# Fitting a nanobody to a helical site on UPF0102 protein FJX46_14925

A helical surface rich in tryptophan, leucine, alanine and valine offers few side chains for hydrogen bonding, yet a binder must distinguish it from any other oily patch. Such a surface, bordered by arginines, was the problem posed by UPF0102 protein FJX46_14925 from Alphaproteobacteria. The structures and binding effects described here, however plausible, were computed and not measured.

Target sequence: MNPRASAWRQGVLAEWLCLAWLAVKGYAILARRFRCPVGEIDIVARRGDTLVAVEVKARRDFDAAVSALTLRQRERILRAAEYFRLGLGARAPAGTRFDLMLVAPWRPPRHIENAWRAGE

Starting nanobody (VHH): EVQLVESGGGLVQPGRSLTLSCAASGFTISGSALGWYRQAPGKQRELVAAIVSGLTEYADSVKGRFTISRDNAKNSIYLQMNSLRPEDTALYYCAIHAFSFRGPTLYLERTYWGQGTQVTVSS

This is the structural model for those sequences.
């Protein structure tokens, strides 16, 4: 197997796994790699009346993944979520939730709902 | 045209087993995210079991009793349901979540649904 092709397939597989697991759980995927002037979000999804901003990390340890999210990163995700909500206008879901998805080889992604809140 | 046809449902007594099948045509199931869902009267449709890239996950209510599998050669998805309970009574659907590449980026193109097959667990 070509090492470069294998690495590309592994990166693509990790992204696919997160999107696929969200889809099978009934989330509507609204955007991928959403970028705006104030920040960015890996995956923007909706579940019912909640907008869900998902951060994807390639970690097997929850504490390490949470610690790797700097205060600045959390602020950028929060700002990007607010920006995204403004684009939806009156159709914006009532709530906003911030989730973490941990990707490791050969395992389903670990999906941690409400991994942090605004101001944390 | 993509078609999903479920079969294998029926009326069974509690504690018995059923095997559901979902035959796909017009689409190759390898490389897709595959799932079984169910909807009981008056309730929302819920995920029962999923296969994504050889990895499986189950709803808590069916873990240890149900097994999802696939046969790529027959382009088919299966749900083995053991130790059936009245609470498992529902219309069961198979679904294929199809992804494609546009350049290096992966997109969810479409979800295909079957028409459903009824499972009724009653004395």
């Amino acid at each position: 197997m070509n090492p470069r092709a294998s690495a590309w397939r592994q990166g693509v597989l990790a992204e696919w796994l997160c999107l696929a697991w969200l889809a099978v759980k009934g989330y509507a995927i609204l955007a991928r790699r959403f970028r705006c002037p104030v920040g960015e979000i890996d995956i923007v999804a909706r579940r019912g009346d909640t907008l869900v901003a998902v951060e994807v990390k390639a970690r097997r340890d929850f504490d390490a993944a949470v610690s790797a999210l700097t205060l600045r990163q959390r602020e950028r995700i929060l700002r990007a979520a607010e920006y995204f909500r403004l684009g939806l206008g009156a159709r914006a879901p009532a709530g906003t939730r911030f989730d973490l998805m941990l990707v490791a080889p050969w395992r389903p992604p670990r999906h941690i709902e409400n991994a942090w809140r605004a101001g944390e | 045209e993509v078609q999903l046809v479920e079969s294998g449902g029926g009326l069974v007594q509690p504690g018995r087993s059923l095997t559901l099948s979902c035959a796909a045509s017009g689409f190759t199931i390898s490389g897709s995210a595959l799932g079984w869902y169910r909807q009981a009267p008056g309730k929302q449709r819920e995920l029962v079991a999923a296969i994504v890239s050889g990895l499986t996950e189950y709803a808590d209510s069916v873990k240890g009793r149900f097994t999802i599998s696939r046969d790529n050669a027959k382009n088919s998805i299966y749900l083995q349901m053991n130790s059936l309970r009245p609470e498992d009574t529902a219309l069961y659907y198979c679904a294929i979540h199809a992804f494609s590449f546009r350049g290096p980026t992966l997109y969810l193109e479409r979800t295909y649904w079957g028409q459903g097959t009824q499972v009724t667990v009653s004395s």

Residues are numbered sequentially along each chain, not by an antibody scheme. Each mutant was made from the best nanobody so far, the incumbent, and compared with it.

## V52->N and S53->R

Both edits fell in CDR2, where V52 lay against target A20 and W21, and S53 against target W16. Predicted binding was weaker, and the starting design remained the incumbent. The mutant could not be placed reliably on the target. Added polarity beside nonpolar residues was a plausible cause, but the pair did not reveal which edit mattered.

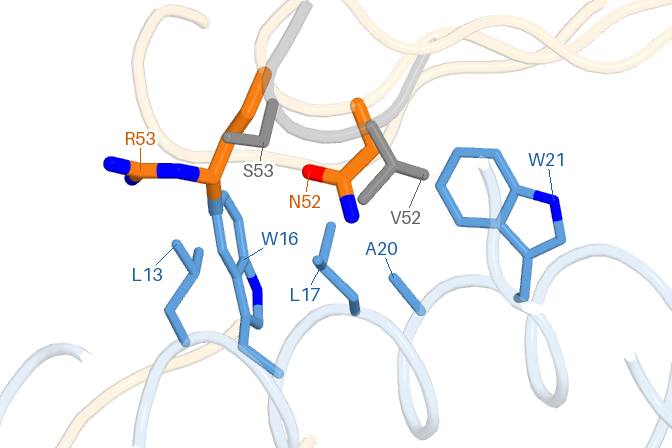
V52->N and S53->R near target W16, A20 and W21, with old side chains gray, new ones orange and target residues blue. Here and below, any dashes link polar atoms that lie close in one sampled model; only those that persist from model to model count as bonds in the text.

## F99->L

In CDR3, the ring of F99 rested on target W16, L19 and A20. Exchanging it for leucine was predicted to be neutral, and the edit was not kept. L99 still met target W16 and A20, suggesting that a smaller hydrocarbon could do most of the ring's work.

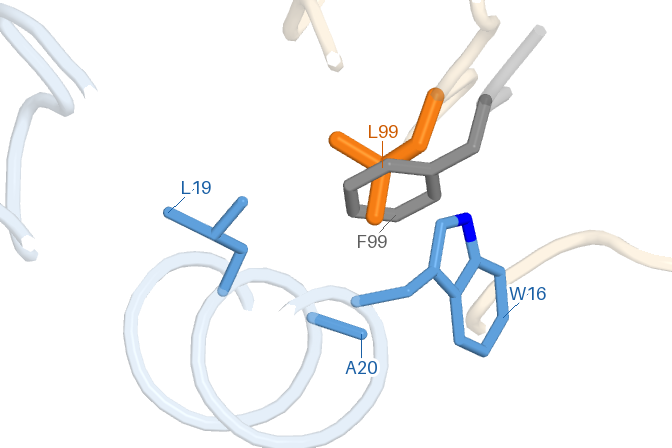
F99->L beside target W16, L19 and A20.

## A33->R and F99->L

The same leucine edit was combined with arginine at A33, a CDR1 residue that grazed target A20 and V24. This mutant underperformed in silico and was dropped. No dependable binding geometry emerged. Since F99->L alone had been neutral, the likely culprit was arginine, long and charged where a methyl group had faced the helix.

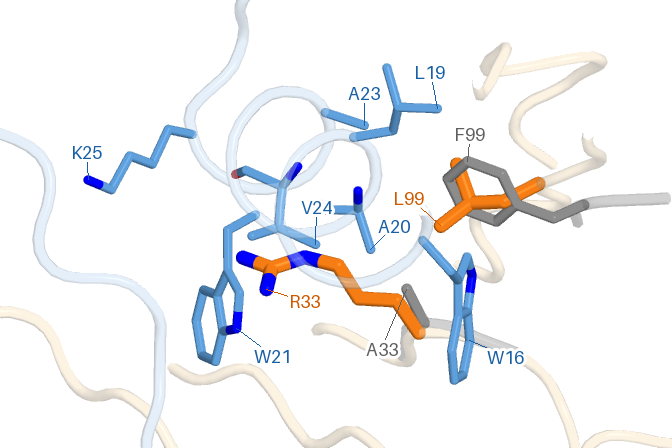
A33->R and F99->L, laid onto the earlier design's pose, near target W16, A20 and V24.

## F101->Y and Y107->F

One CDR3 ring gained a hydroxyl and another lost one: F101 had contacted target V12, while Y107 had brushed target R32. Predicted affinity was essentially unchanged, so the incumbent stood. Y101 only skimmed target V12, F107 held no lasting contact, and binder S53 switched from packing to hydrogen bonding with target W16. Neither ring's original contact appeared critical.

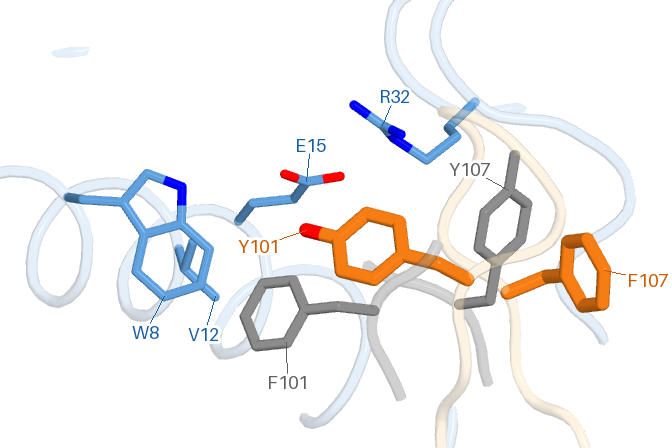
F101->Y and Y107->F with target W8, V12, E15 and R32.

## P104->G

Glycine replaced P104, a CDR3 residue without a persistent target contact. The edit was predicted to be beneficial, and this mutant became the incumbent. G104 made no regular contact either, so contacts did not explain the gain. Removing the proline ring may have let the loop settle into a more suitable shape.

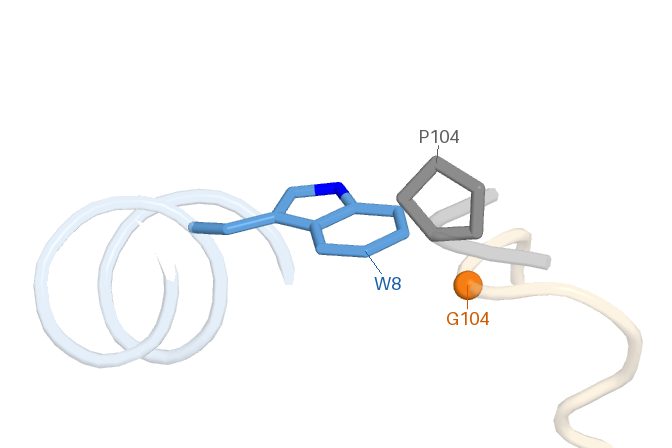
P104->G with target W8.

## F101->W

This edit enlarged the CDR3 ring that leaned on target V12. The mutant performed on a par with the incumbent in silico and was not retained. W101 met the same valine, and the larger indole apparently found nothing more to cover.

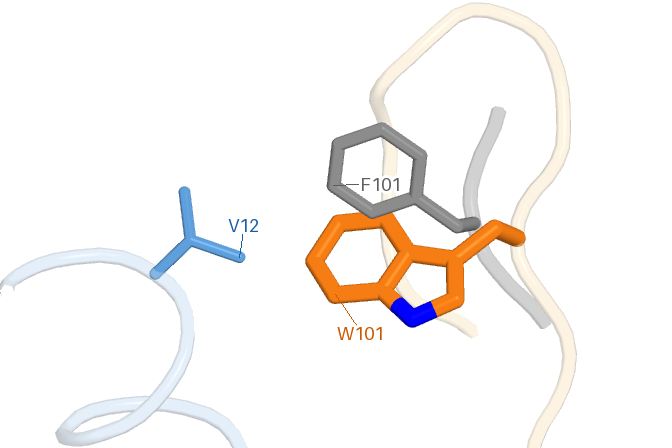
F101->W beside target V12.

## F99->Y

A hydroxyl was added to F99, the CDR3 ring that had covered target W16, L19 and A20. Predicted affinity decreased sharply, and phenylalanine stayed. The model gave no trustworthy placement for the mutant. As leucine had been tolerated, the position probably required a nonpolar group, and the hydroxyl may have been crowded or buried without a partner.

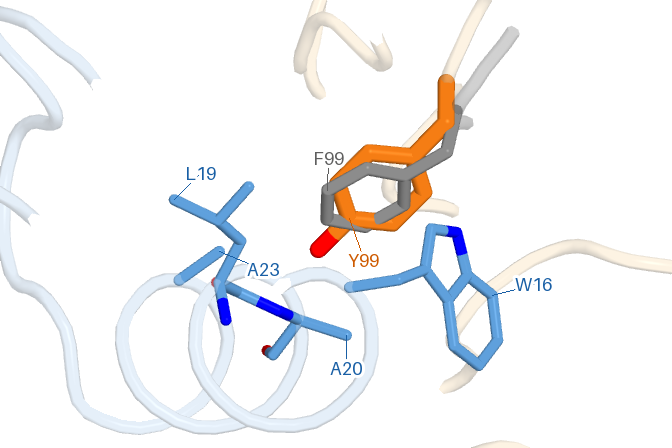
F99->Y among target W16, L19, A20 and A23.

## H97->F and T105->S

Before these CDR3 edits, H97 sat against target A23 and V24, and T105 against target R32. The mutant outperformed the incumbent in silico, and both edits were carried forward. F97 kept the histidine's partners, S105 had no sustained contact, and binder L47 lost touch with target V24. A phenyl ring plausibly suited alanine and valine better than a polar imidazole did, although neither edit was tested alone.

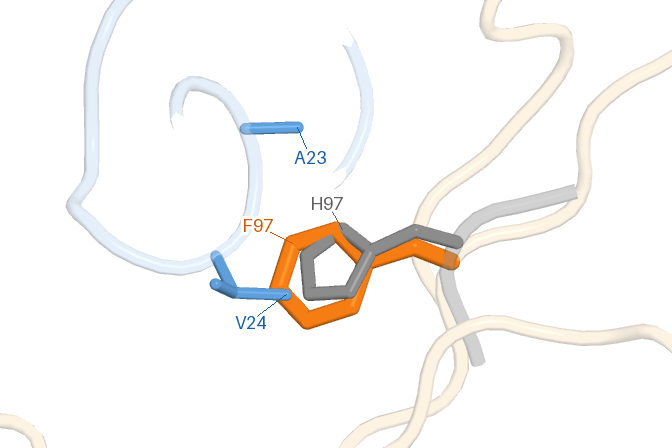
H97->F beside target A23 and V24.

## G31->L and Y107->I

Branched hydrocarbons replaced G31 in CDR1 and Y107 in CDR3, which had made glancing contact with target W16 and R32, respectively. The pair was expected neither to help nor to hurt, and was set aside. L31 remained at the fringe of target W16, and I107 found no stable partner, so the new side chains seemed to bury little surface.

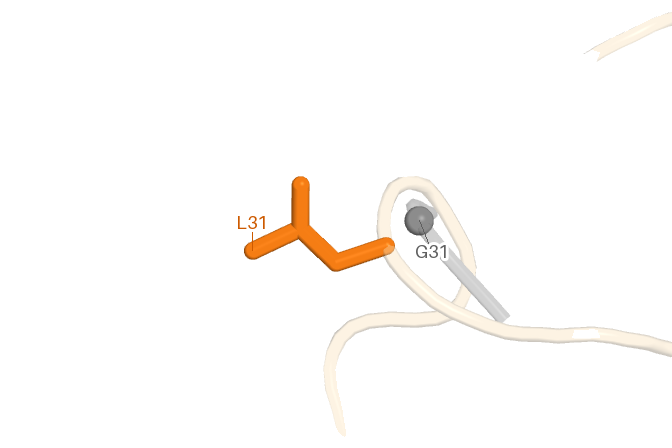
G31->L, with no target residue near enough to be drawn.

## A50->V and E57->Y

Two CDR2 side chains grew: A50, which adjoined target W21 and V24, and E57, which lay along target W21. Together the edits were predicted to be deleterious, and neither was kept. V50 retained only target V24, while Y57 still met target W21. Extra bulk around that tryptophan may have spoiled the fit, though either edit could have been responsible.

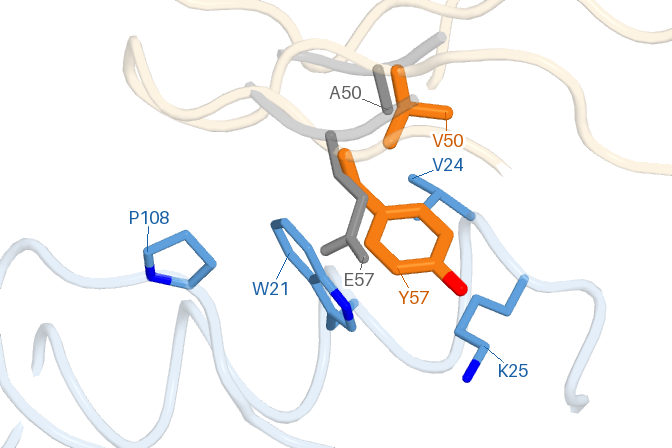
A50->V and E57->Y with target W21, V24, K25 and P108.

## T56->R

Arginine replaced T56, a CDR2 residue just within reach of target W21 and P108. Predicted binding was about as strong as before, leaving the incumbent in place. R56 had the same faint contacts, probably with its charge exposed to water.

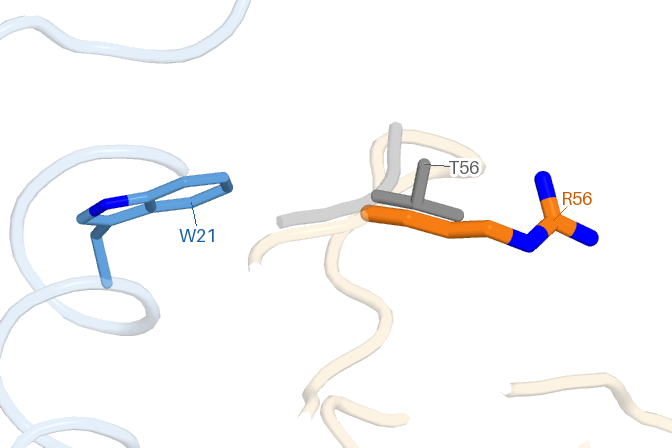
T56->R near target W21.

## V52->T

This CDR2 edit exchanged a methyl group for a hydroxyl on V52, which nestled against target A20 and W21. It was expected to hurt severely, and valine was retained. The complex could not be modelled with confidence. Threonine closely resembles valine in shape, so the likely penalty was burial of a polar group, consistent with the earlier mutant containing V52->N.

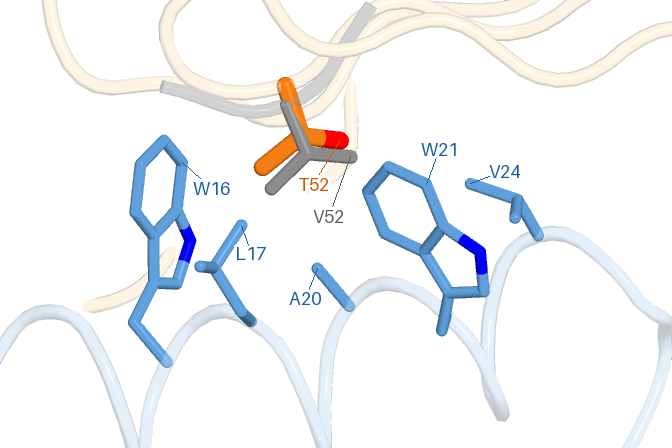
V52->T among target W16, L17, A20, W21 and V24.

## L55->G and F97->Y

In CDR2, L55 had pressed against target loop residues R107 and P108; in CDR3, F97 had covered target A23 and V24. With both edited, predicted binding was much weaker, and the mutant was discarded. Its position on the target was uncertain. Loss of the leucine's loop contact, a hydroxyl facing nonpolar residues, or both could have caused the decline.

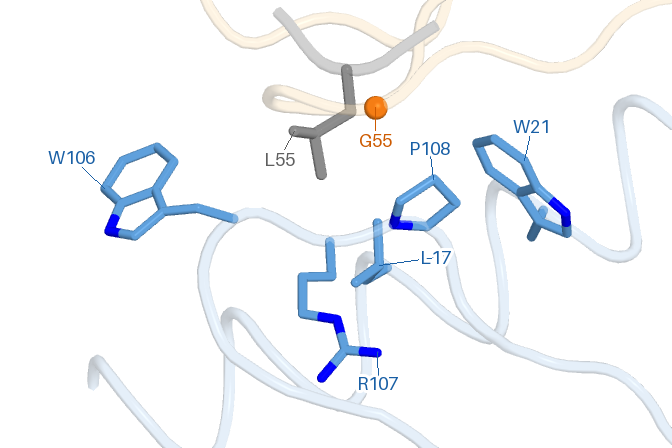
L55->G with target L17, W21, W106, R107 and P108.

## S53->R

Arginine returned, this time alone, at S53 in CDR2, which now formed a hydrogen bond to target W16. The edit was predicted to be neutral and was not adopted. R53 lay against that tryptophan, perhaps compensating for the lost bond. Although the background had changed, this pointed to V52->N as the harmful half of the first mutant.

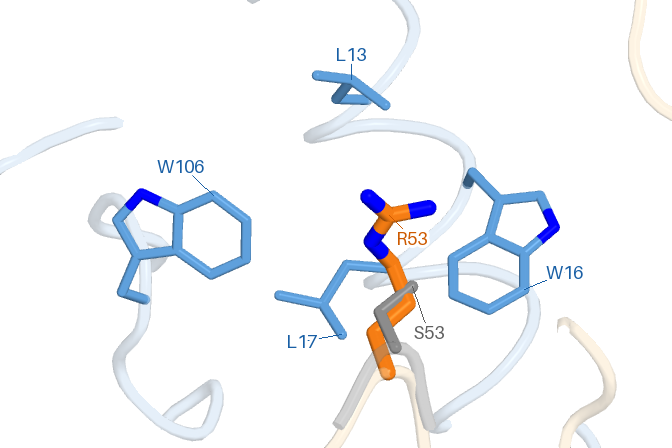
S53->R with target L13, W16, L17 and W106.

## G31->M

Methionine was placed at G31, the CDR1 glycine on the margin of target W16. Predicted affinity hardly moved, and the incumbent stayed. Like leucine before it, M31 merely brushed the tryptophan, suggesting that the position was too peripheral to contribute.

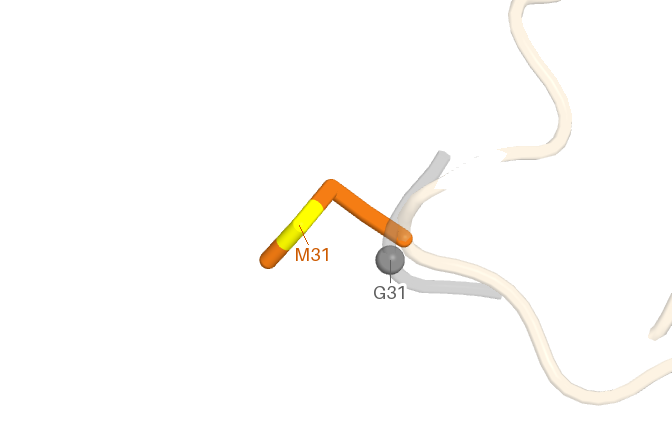
G31->M, with no target residue close enough to appear.

## E57->D

The acidic CDR2 side chain alongside target W21 was shortened by one methylene. Predicted affinity increased, making this mutant the incumbent. D57 touched both target W21 and P108. Elsewhere, binder L47, F99 and F101 gained contacts with target V24, A23 and W16, respectively, while binder A50, V52 and F97 lost theirs with target V24, A20 and A23. With charge conserved, the shorter side chain probably allowed the interface to seat differently.

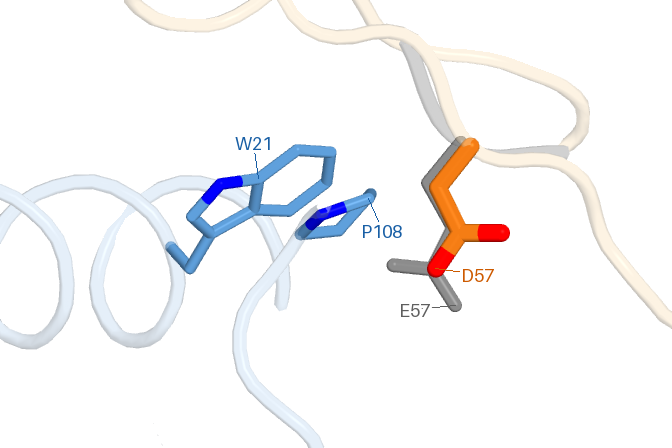
E57->D beside target W21 and P108.

## D57->V and L106->F

D57 in CDR2 had contacted target W21 and P108. L106 in CDR3 had spanned target W16, L19 and A20, with its backbone hydrogen bonded to target R32. The double mutant roughly matched the incumbent in silico and did not replace it. V57 kept only target W21, while F106 met target V12 and W16 and preserved the backbone bond. Other contacts shifted too, with binder V52 gaining target L17 and A20. Compactness may have mattered more than charge at position 57, although the two edits could have offset each other.

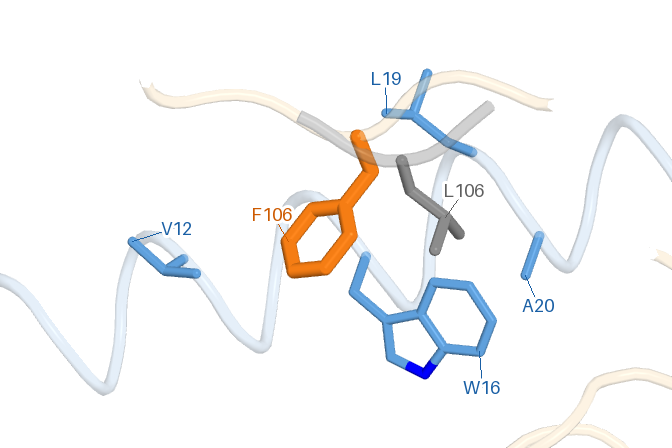
L106->F with target V12, W16, L19 and A20.

## The design carrying E57->D, H97->F, P104->G and T105->S

The best design overall combined these four edits. Its predicted binding was far stronger than that of the start, and its interface was modelled with moderate confidence.

Final nanobody: EVQLVESGGGLVQPGRSLTLSCAASGFTISGSALGWYRQAPGKQRELVAAIVSGLTDYADSVKGRFTISRDNAKNSIYLQMNSLRPEDTALYYCAIFAFSFRGGSLYLERTYWGQGTQVTVSS

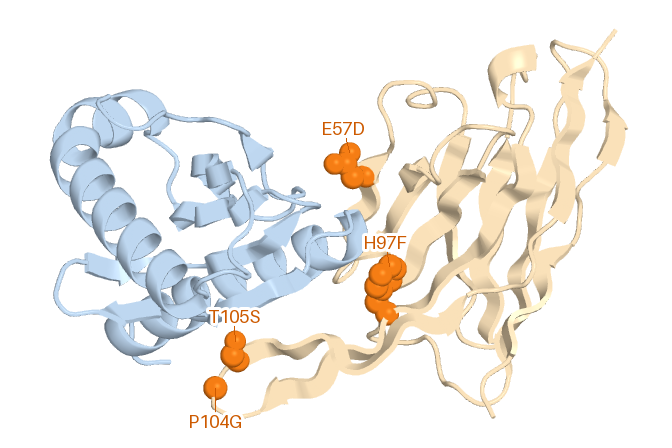
The whole final complex, with the target pale blue, the binder pale orange and side chains that differ from the start as orange spheres.

## What this target wants from a binder

The predictions favored a nonpolar cover for the helix. Binder A50 and V52 met target W21, binder L47 and F97 met target V24, and binder F99, F101 and L106 together covered target W16, L19, A20 and A23. Valine was preferred at 52, and phenylalanine or leucine at 99. Phenylalanine at 97 was favored in combination with serine at 105.

Around this core, the preferred design placed L55 on the target's W106 to P108 loop, a short aspartate at 57 and a flexible glycine at 104. Hydrogen bonds joined binder Y37 to the backbone of target V24, the binder's G104 backbone to target W16, and binder S105 and the L106 backbone to target R32. Edits at binder positions 31, 53, 56, 101 and 107 offered no predicted gain.

Above all, the predictions favored keeping hydroxyls out of binder positions 52 and 99. Paired edits also cautioned, less directly, against arginine at 33, asparagine at 52, enlarging 50 and 57 together, and combining glycine at 55 with tyrosine at 97.